Designing a helical minibinder against RimM

A methionine projects from a strand of the target, with nonpolar side chains nearby and charged ones around the rim of the site. The target is ribosome maturation factor RimM from an Acidobacteriota bacterium, and the binder is a 68-residue miniprotein that meets it with two helices.

Target sequence: MAGADYADMITIGVVVKPQGRKGEVLVEPLSDRPDRFESLRRVFVPVPGGGGARAVAVTDRWPHKGRVVLKLAGVDSIDEAERYRGVELRIGEDELESLPAGSYYHHQLKGLKVEDPHGRPLGTVADVLVTGGEAPVLVVRGPRGELMIPMADAFIREVDLEHGRLVAVEPELMDAQN

Starting binder: DPEVAESIRRLRLIQRQMAQMSSALREVGRRPGADEAEVAEMRERLRIYSRIARAMYRQIVRKIREAQ

The two are predicted to dock like this:
């Protein structure tokens, strides 16, 4: 039961806003899998004043329009839930195996080299944006600037974490320009 | 506000990508015998961008209101 520092933990969602008068929170999941929260028993949040991670039990959950509503133990009012706005909910690395197959975390995606389906390099994933109810967006930085690529089946062909690579359809139909 | 400015810049990137895809879709649709599956895929990608752009816009407006 070694306490890992919050900075070393893996983000699985971001609290968007309070959702309900009993302190429930609306969470933007950071994967394309809506069921990743079904087995979740706890999440970690930053300790007030910094320095560490605090475990918070998840006592209830339900889907809501592509997001998930969570009931967090000890968060029982709108005012308390408001303190969670923008907070990243994290888990320890030892809990990764409990996630559904095909789910990805921000730290797994940042730094991946992105290619189009013909092997042409597009850039490196610099950031992952939460878009509030829609698929997350990869910010891909290359020599010609940034590309915004949704983390959706229509764009993503392959994610190869072992080799640090991701294959995505380029938004500009680069096949006509090669 | 630097966070808002960055969000606006990224929304404009999405909009530029949407315009490029919309132009490409019009070009493919002008060709005799256009591949219906290709056109359908292009339309689906454009719909995804449209939803994302709207979500990003709502986030930007909310950030501006909360800063006031």
């Amino acid at each position: 039961m070694a306490g890992a520092d919050y900075a070393d933990m893996i983000t699985i969602g971001v609290v968007v806003k309070p959702q309900g008068r009993k302190g429930e929170v609306l969470v933007e999941p950071l994967s394309d899998r809506p069921d990743r929260f079904e087995s979740l028993r706890r999440v970690f949040v930053p300790v007030p004043g910094g320095g560490g991670a605090r475990a918070v039990a998840v006592t209830d959950r339900w889907p809501h329009k592509g997001r998930v509503v969570l009931k967090l133990a000890g968060v029982d009012s709108i005012d308390e839930a408001e303190r969670y706005r923008g907070v990243e909910l994290r888990i320890g690395e030892d809990e990764l195996e409990s996630l559904p197959a095909g789910s990805y975390y921000h730290h797994q995606l940042k730094g991946l080299k992105v290619e189009d389906p013909h092997g042409r390099p597009l850039g490196t994933v610099a950031d992952v944006l939460v878009t509030g109810g829609e698929a997350p967006v990869l910010v891909v930085r290359g020599p010609r600037g940034e590309l915004m690529i949704p983390m959706a089946d229509a764009f993503i062909r392959e994610v190869d974490l072992e080799h640090g690579r991701l294959v995505a359809v380029e938004p500009e139909l680069m096949d006509a320009q090669n | 506000d630097p966070e808002v400015a960055e969000s606006i810049r990224r929304l404009r990137l999405i909009q530029r990508q949407m315009a490029q895809m919309s132009s490409a879709l019009r070009e493919v649709g002008r060709r005799p015998g256009a591949d219906e599956a290709e056109v359908a895929e292009m339309r689906e990608r454009l719909r995804i961008y449209s939803r994302i752009a709207r979500a990003m816009y709502r986030q930007i407006v909310r950030k501006i209101r909360e800063a006031q």

Nothing here is measured: the structures are predicted, and each outcome comes from comparing computed interfaces. Swaps are always in the binder, and residues numbered above 68 belong to the target. Each variant is built on the current lead, initially the starting binder, and judged against it.

1. R10V+M21W+Q59H. R10 forms a salt bridge with D127 and lies against L129 and M148, Q59 hydrogen-bonds to the V130 backbone, and M21 has no stable partner. The variant ranks worse. In a shifted pose, W21 reaches F155 and P171 and H59 rests near T131, but V10 keeps only L129. The added packing may not repay the lost polar bonds.

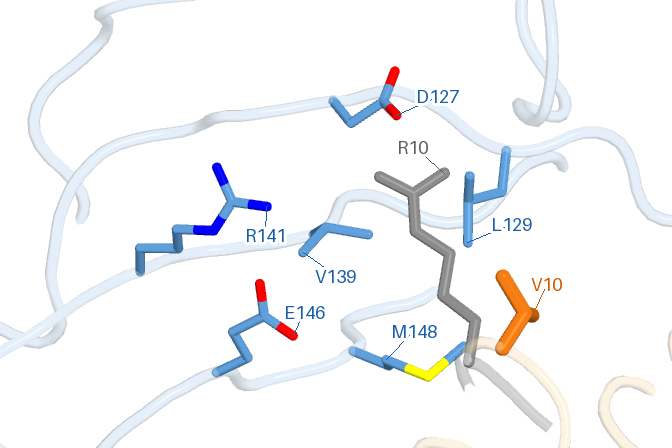
R10V near target D127, L129 and M148, with the old side chain gray, the new one orange and target residues blue. Here and below, any dashes link polar atoms that lie close in one sampled model; only those that persist from model to model count as bonds in the text.

2. Q20R+I48V+I52N. Q20 grazes E172, I48 covers P150 and F155, and I52 covers V137 and P150. The predicted effect is negative. R20 finds L173, but V48 leaves P150 and N52 leaves V137. Shorter or more polar side chains probably suit this nonpolar patch less well.

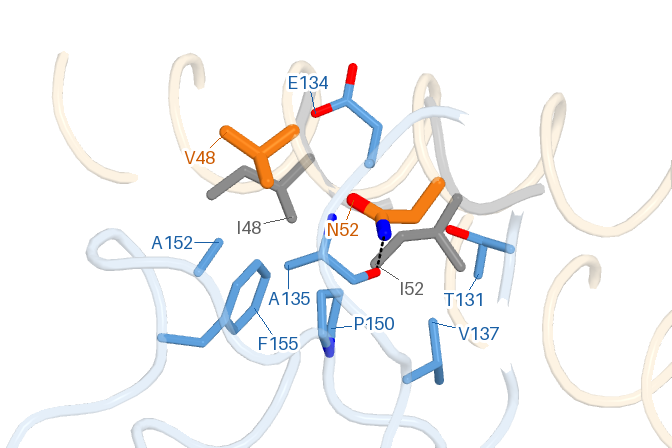
I52N and I48V by V137, P150 and F155, with the old binder superposed on the new pose.

3. M21L+R45G. M21 makes no lasting contact, whereas R45 bonds to the A154 backbone and lies along F155 and V169, close to the like-charged R157. The ranking hardly moves. Glycine gives up most of this, while L21 meets M174 and binder E3 and E41 pair with target K65 and R157, perhaps compensating.

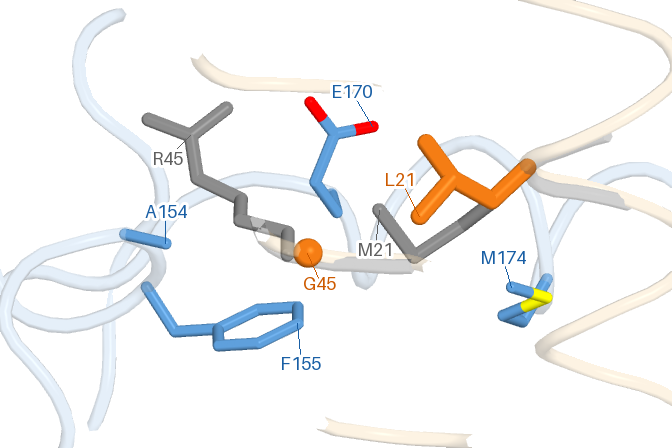
R45G and M21L near A154, F155 and M174, with the old binder superposed on the new pose.

4. R9A+R10W+Y49S. The arginines pair with E146 and D127 respectively, and Y49 bonds to the M148 backbone while covering P150 and F155. This scores far below the current lead. The binder shifts, both salt bridges vanish, and S49 touches M174 instead. Any of these losses could contribute.

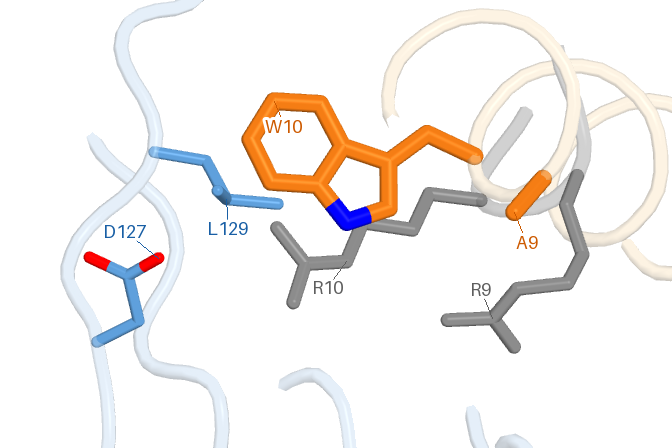
R10W and R9A with D127 and L129, the old binder superposed on the new pose.

5. R10E+Y49L+Q59A. The original residues bond to D127 and to the backbones of M148 and V130. The predicted effect is strongly negative. No reliable pose emerges, so contacts cannot be read. Repulsion between E10 and acidic D127 is plausible, but is not tested alone.

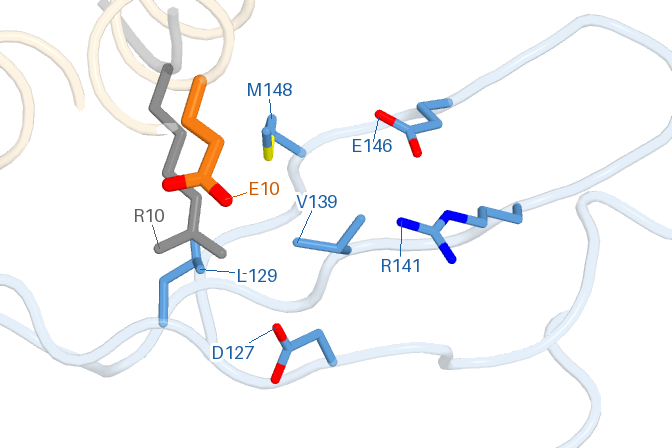
R10E with D127, R141 and E146.

6. I14V+E38R+R51S. I14 touches M148, E38 has no regular partner, and R51 pairs with E134. The variant ranks better and becomes the current lead, carrying all three swaps forward. V14 still touches M148, R38 pairs with E172, binder R47 takes over E134, and R10 adds a bridge to E146. Better charge matching along the acidic rim may explain the gain.

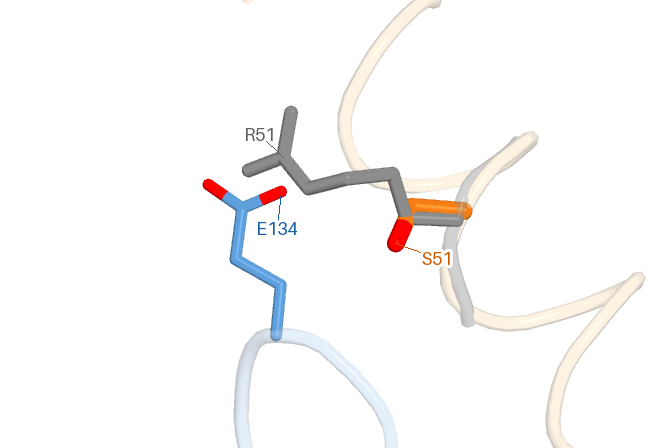
R51S beside E134, with the old binder superposed on the new pose.

7. R31V+I48H. R31 sits in a loop without a stable target contact, and I48 rests on P150 and F155. The pair scores below the current lead. V31 stays unengaged, and H48 retains F155 but loses P150, suggesting that a polar ring fits here less well than isoleucine.

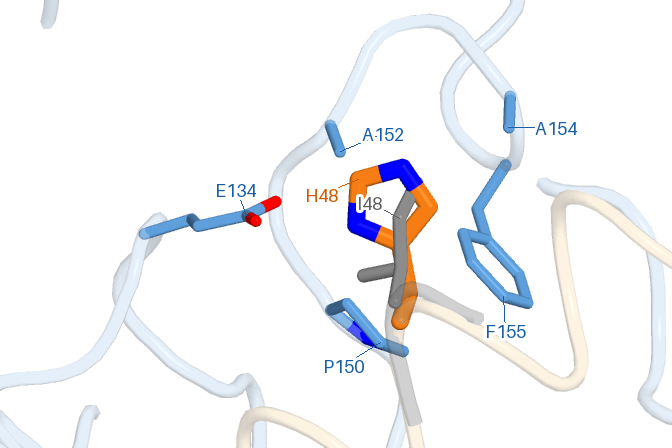
I48H beside P150 and F155.

8. E44P+R45H. On the second helix, E44 lies near the like-charged E134, and R45 engages A154, F155 and V169. The predicted effect is negative. H45 keeps only F155, and the bridge from R47 to E134 disappears. Proline may also distort the helix, since it cannot donate a backbone hydrogen bond.

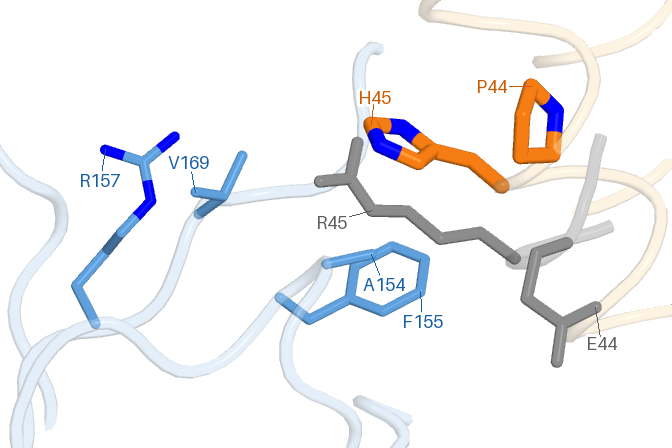
R45H and E44P near A154, F155 and V169.

9. L13H+E27W+M56N. L13 lies against E146 and M148, E27 against M174, and M56 against T131. This variant ranks far worse. Those partners remain, and H13 even bonds to the E146 backbone, but the pose moves and R10 loses E146. The contacts do not readily explain so large a drop.

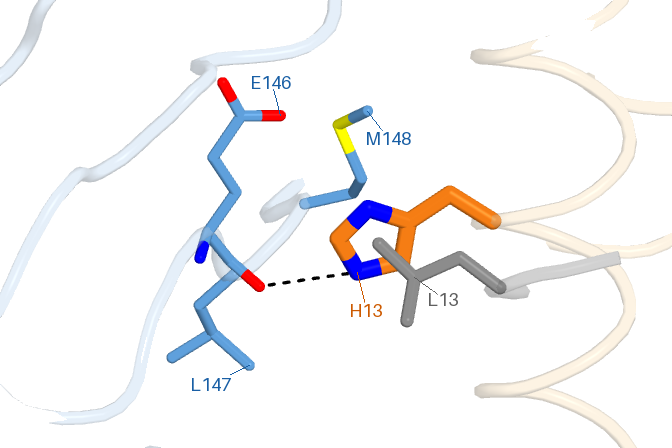
L13H beside E146, L147 and M148.

10. M21S+Y49E+I52S. M21 touches P171, while Y49 and I52 together span M148, P150, F155 and V137. The result falls far below the current lead. In the altered pose, S21 disengages, E49 keeps only F155, and S52 scarcely reaches its neighbours. Loss of hydrophobic cover is the likely cause.

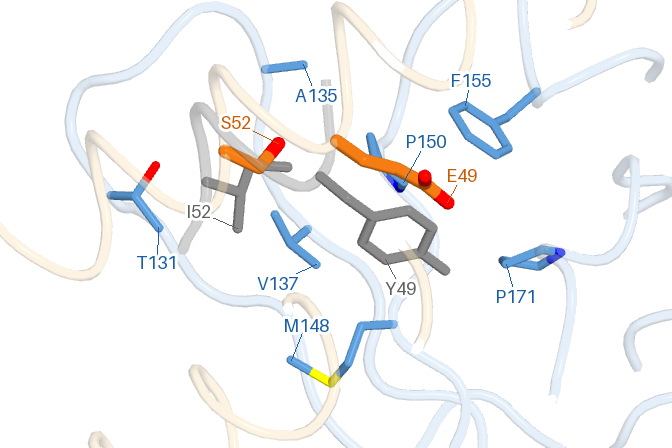
Y49E and I52S near V137, P150 and F155.

11. R9Q+R45Y. R9 pairs with E146, and R45 bonds to the A154 backbone beside F155 and V169. The variant ranks worse. Y45 preserves the packing without the hydrogen bond, and Q9 loses the salt bridge. Either missing polar interaction could account for the decline.

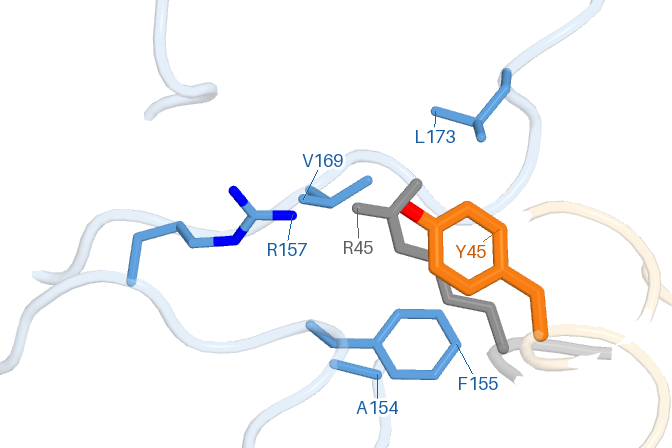
R45Y among A154, F155 and V169.

12. L13P+M42Y+R47K. L13 contacts E146 and M148, M42 brushes E172, and R47 pairs with E134. Together the swaps have a negative predicted effect. Y42 gains a hydrogen bond to E172, but P13 loses E146 and K47 disengages. Proline probably also strains the first helix.

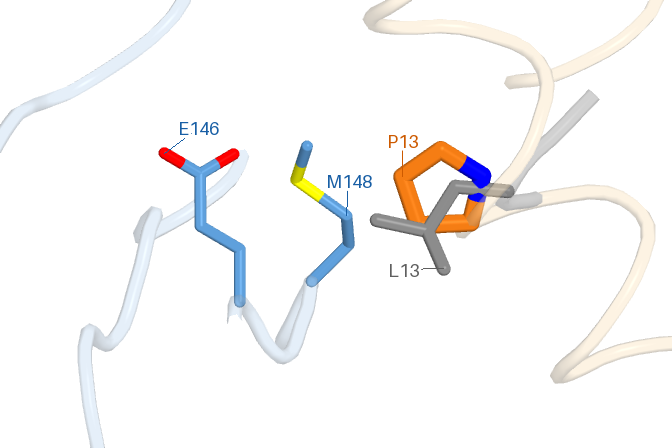
L13P by E146 and M148, with the old binder superposed on the new pose.

13. A24E+Y49W+Q59L. A24 touches E172, Y49 bonds to the M148 backbone, and Q59 bonds to the backbones of V130 and T131. The variant scores about level with the current lead and is not kept. The pose shifts, placing E24 on L173 and L59 on target W62 and P63. W49 covers M148, P150 and F155, hinting that packing there matters more than the tyrosine hydroxyl.

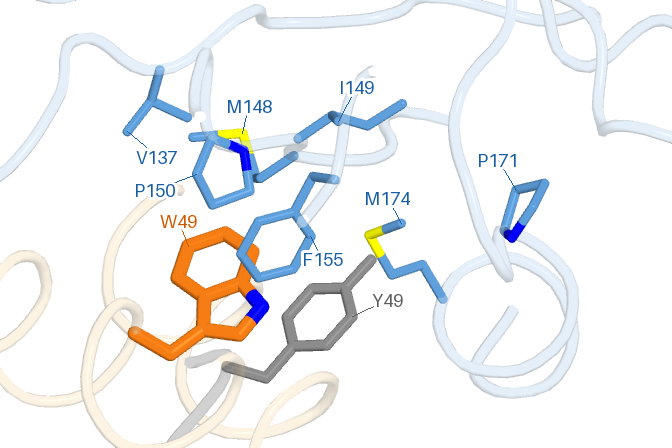
Y49W against M148, P150 and F155.

14. R10N+Q17D+I48K. R10 bridges D127 and E146, Q17 bonds to the M148 backbone, and I48 sits on P150 and F155. The combination ranks far worse, and the binder cannot be placed with confidence. Removing the arginine while bringing charges to a nonpolar surface is a possible explanation.

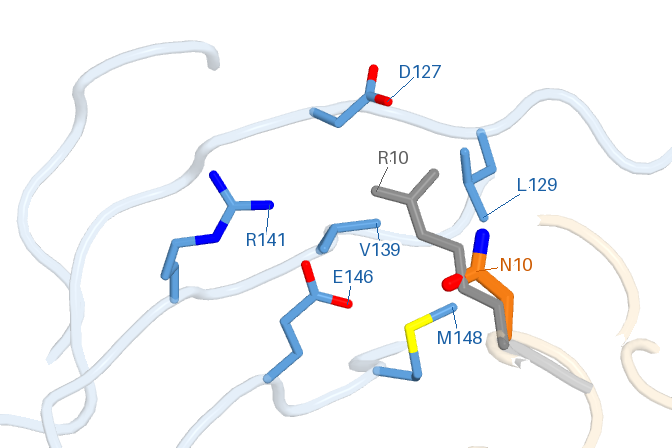
R10N near D127 and E146, with the variant superposed on the earlier design's pose.

15. R45I+S51V+R62Y. R45 bonds to the A154 backbone, S51 skims E134, and binder R62 bonds to the backbone of target K65. The predicted effect is large and negative. I45 still meets A154 and F155, but both hydrogen bonds go, V51 makes little contact, and I48 leaves F155 as the binder moves. Those bonds may help position the second helix.

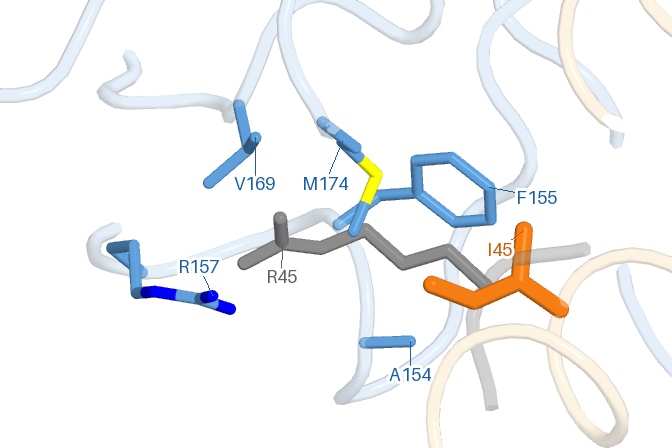
R45I near A154, F155 and M174.

16. E41T+Y49L. E41 pairs with R157, and Y49 bonds to the M148 backbone while resting on P150 and F155. This scores above the current lead and replaces it, so both swaps are kept. T41 has no stable partner, and L49 retains the packing alone. Leucine evidently can serve here, which points to the other swaps in variant 5, but the contacts do not explain the gain.

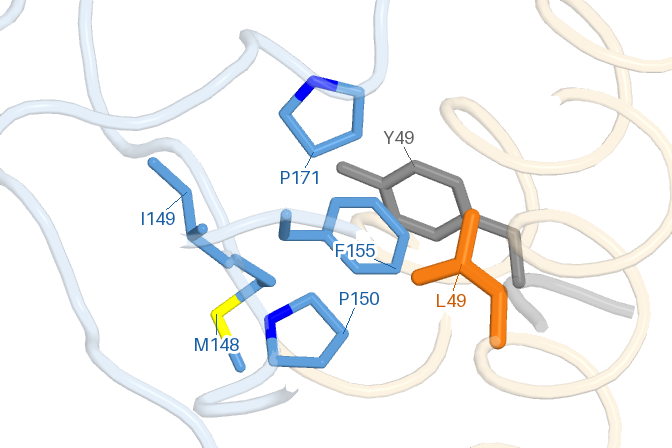
Y49L beside M148, P150 and F155.

17. R45L+I52S. R45 engages A154, F155 and V169, and I52 lies on V137 and P150. The variant ranks far worse. L45 loses V169 and the backbone bond, while S52 only grazes its partners. As in variant 10, serine seems too small and polar for position 52, though neither variant isolates it.

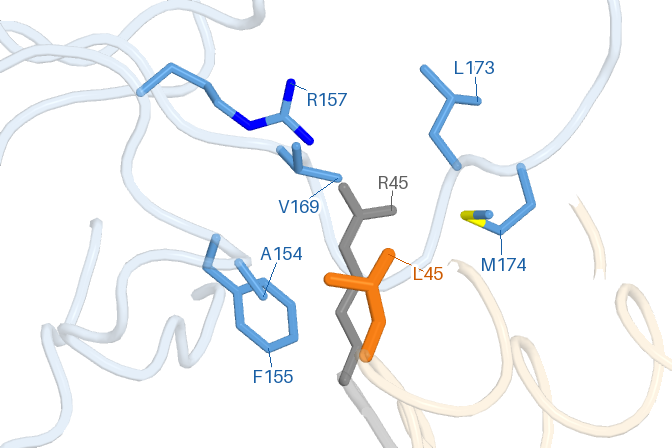
R45L near A154, F155 and V169.

The best design overall is variant 16, which carries I14V+E38R+E41T+Y49L+R51S. It ranks better than the start and has a confidently predicted interface.

Final binder: DPEVAESIRRLRLVQRQMAQMSSALREVGRRPGADEARVATMRERLRILSSIARAMYRQIVRKIREAQ

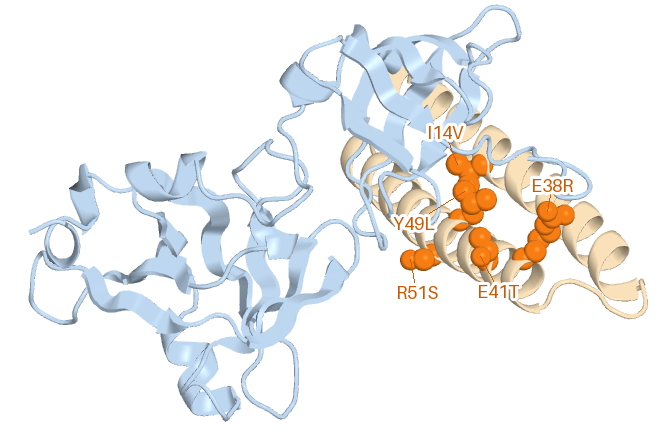
The final complex, with the target pale blue, the binder pale orange and side chains changed from the start as orange spheres.

The predictions favor a hydrophobic centre on the binder's second helix: isoleucines at 48 and 52 and leucine or an aromatic residue at 49, covering target V137, P150 and F155. On the first helix, L13 and V14 lie against target M148, and Q17 bonds to its backbone.

Around that centre, they favor arginines facing acidic target residues, with R9 at E146, R10 at D127 and R47 at E134. R45 supplies both packing and a bond to the A154 backbone, although one variant with glycine there holds level while gaining other contacts.

Because every variant combines swaps, these preferences are inferences. They argue against small, polar or charged residues in the hydrophobic centre, proline within either helix, and replacing R10.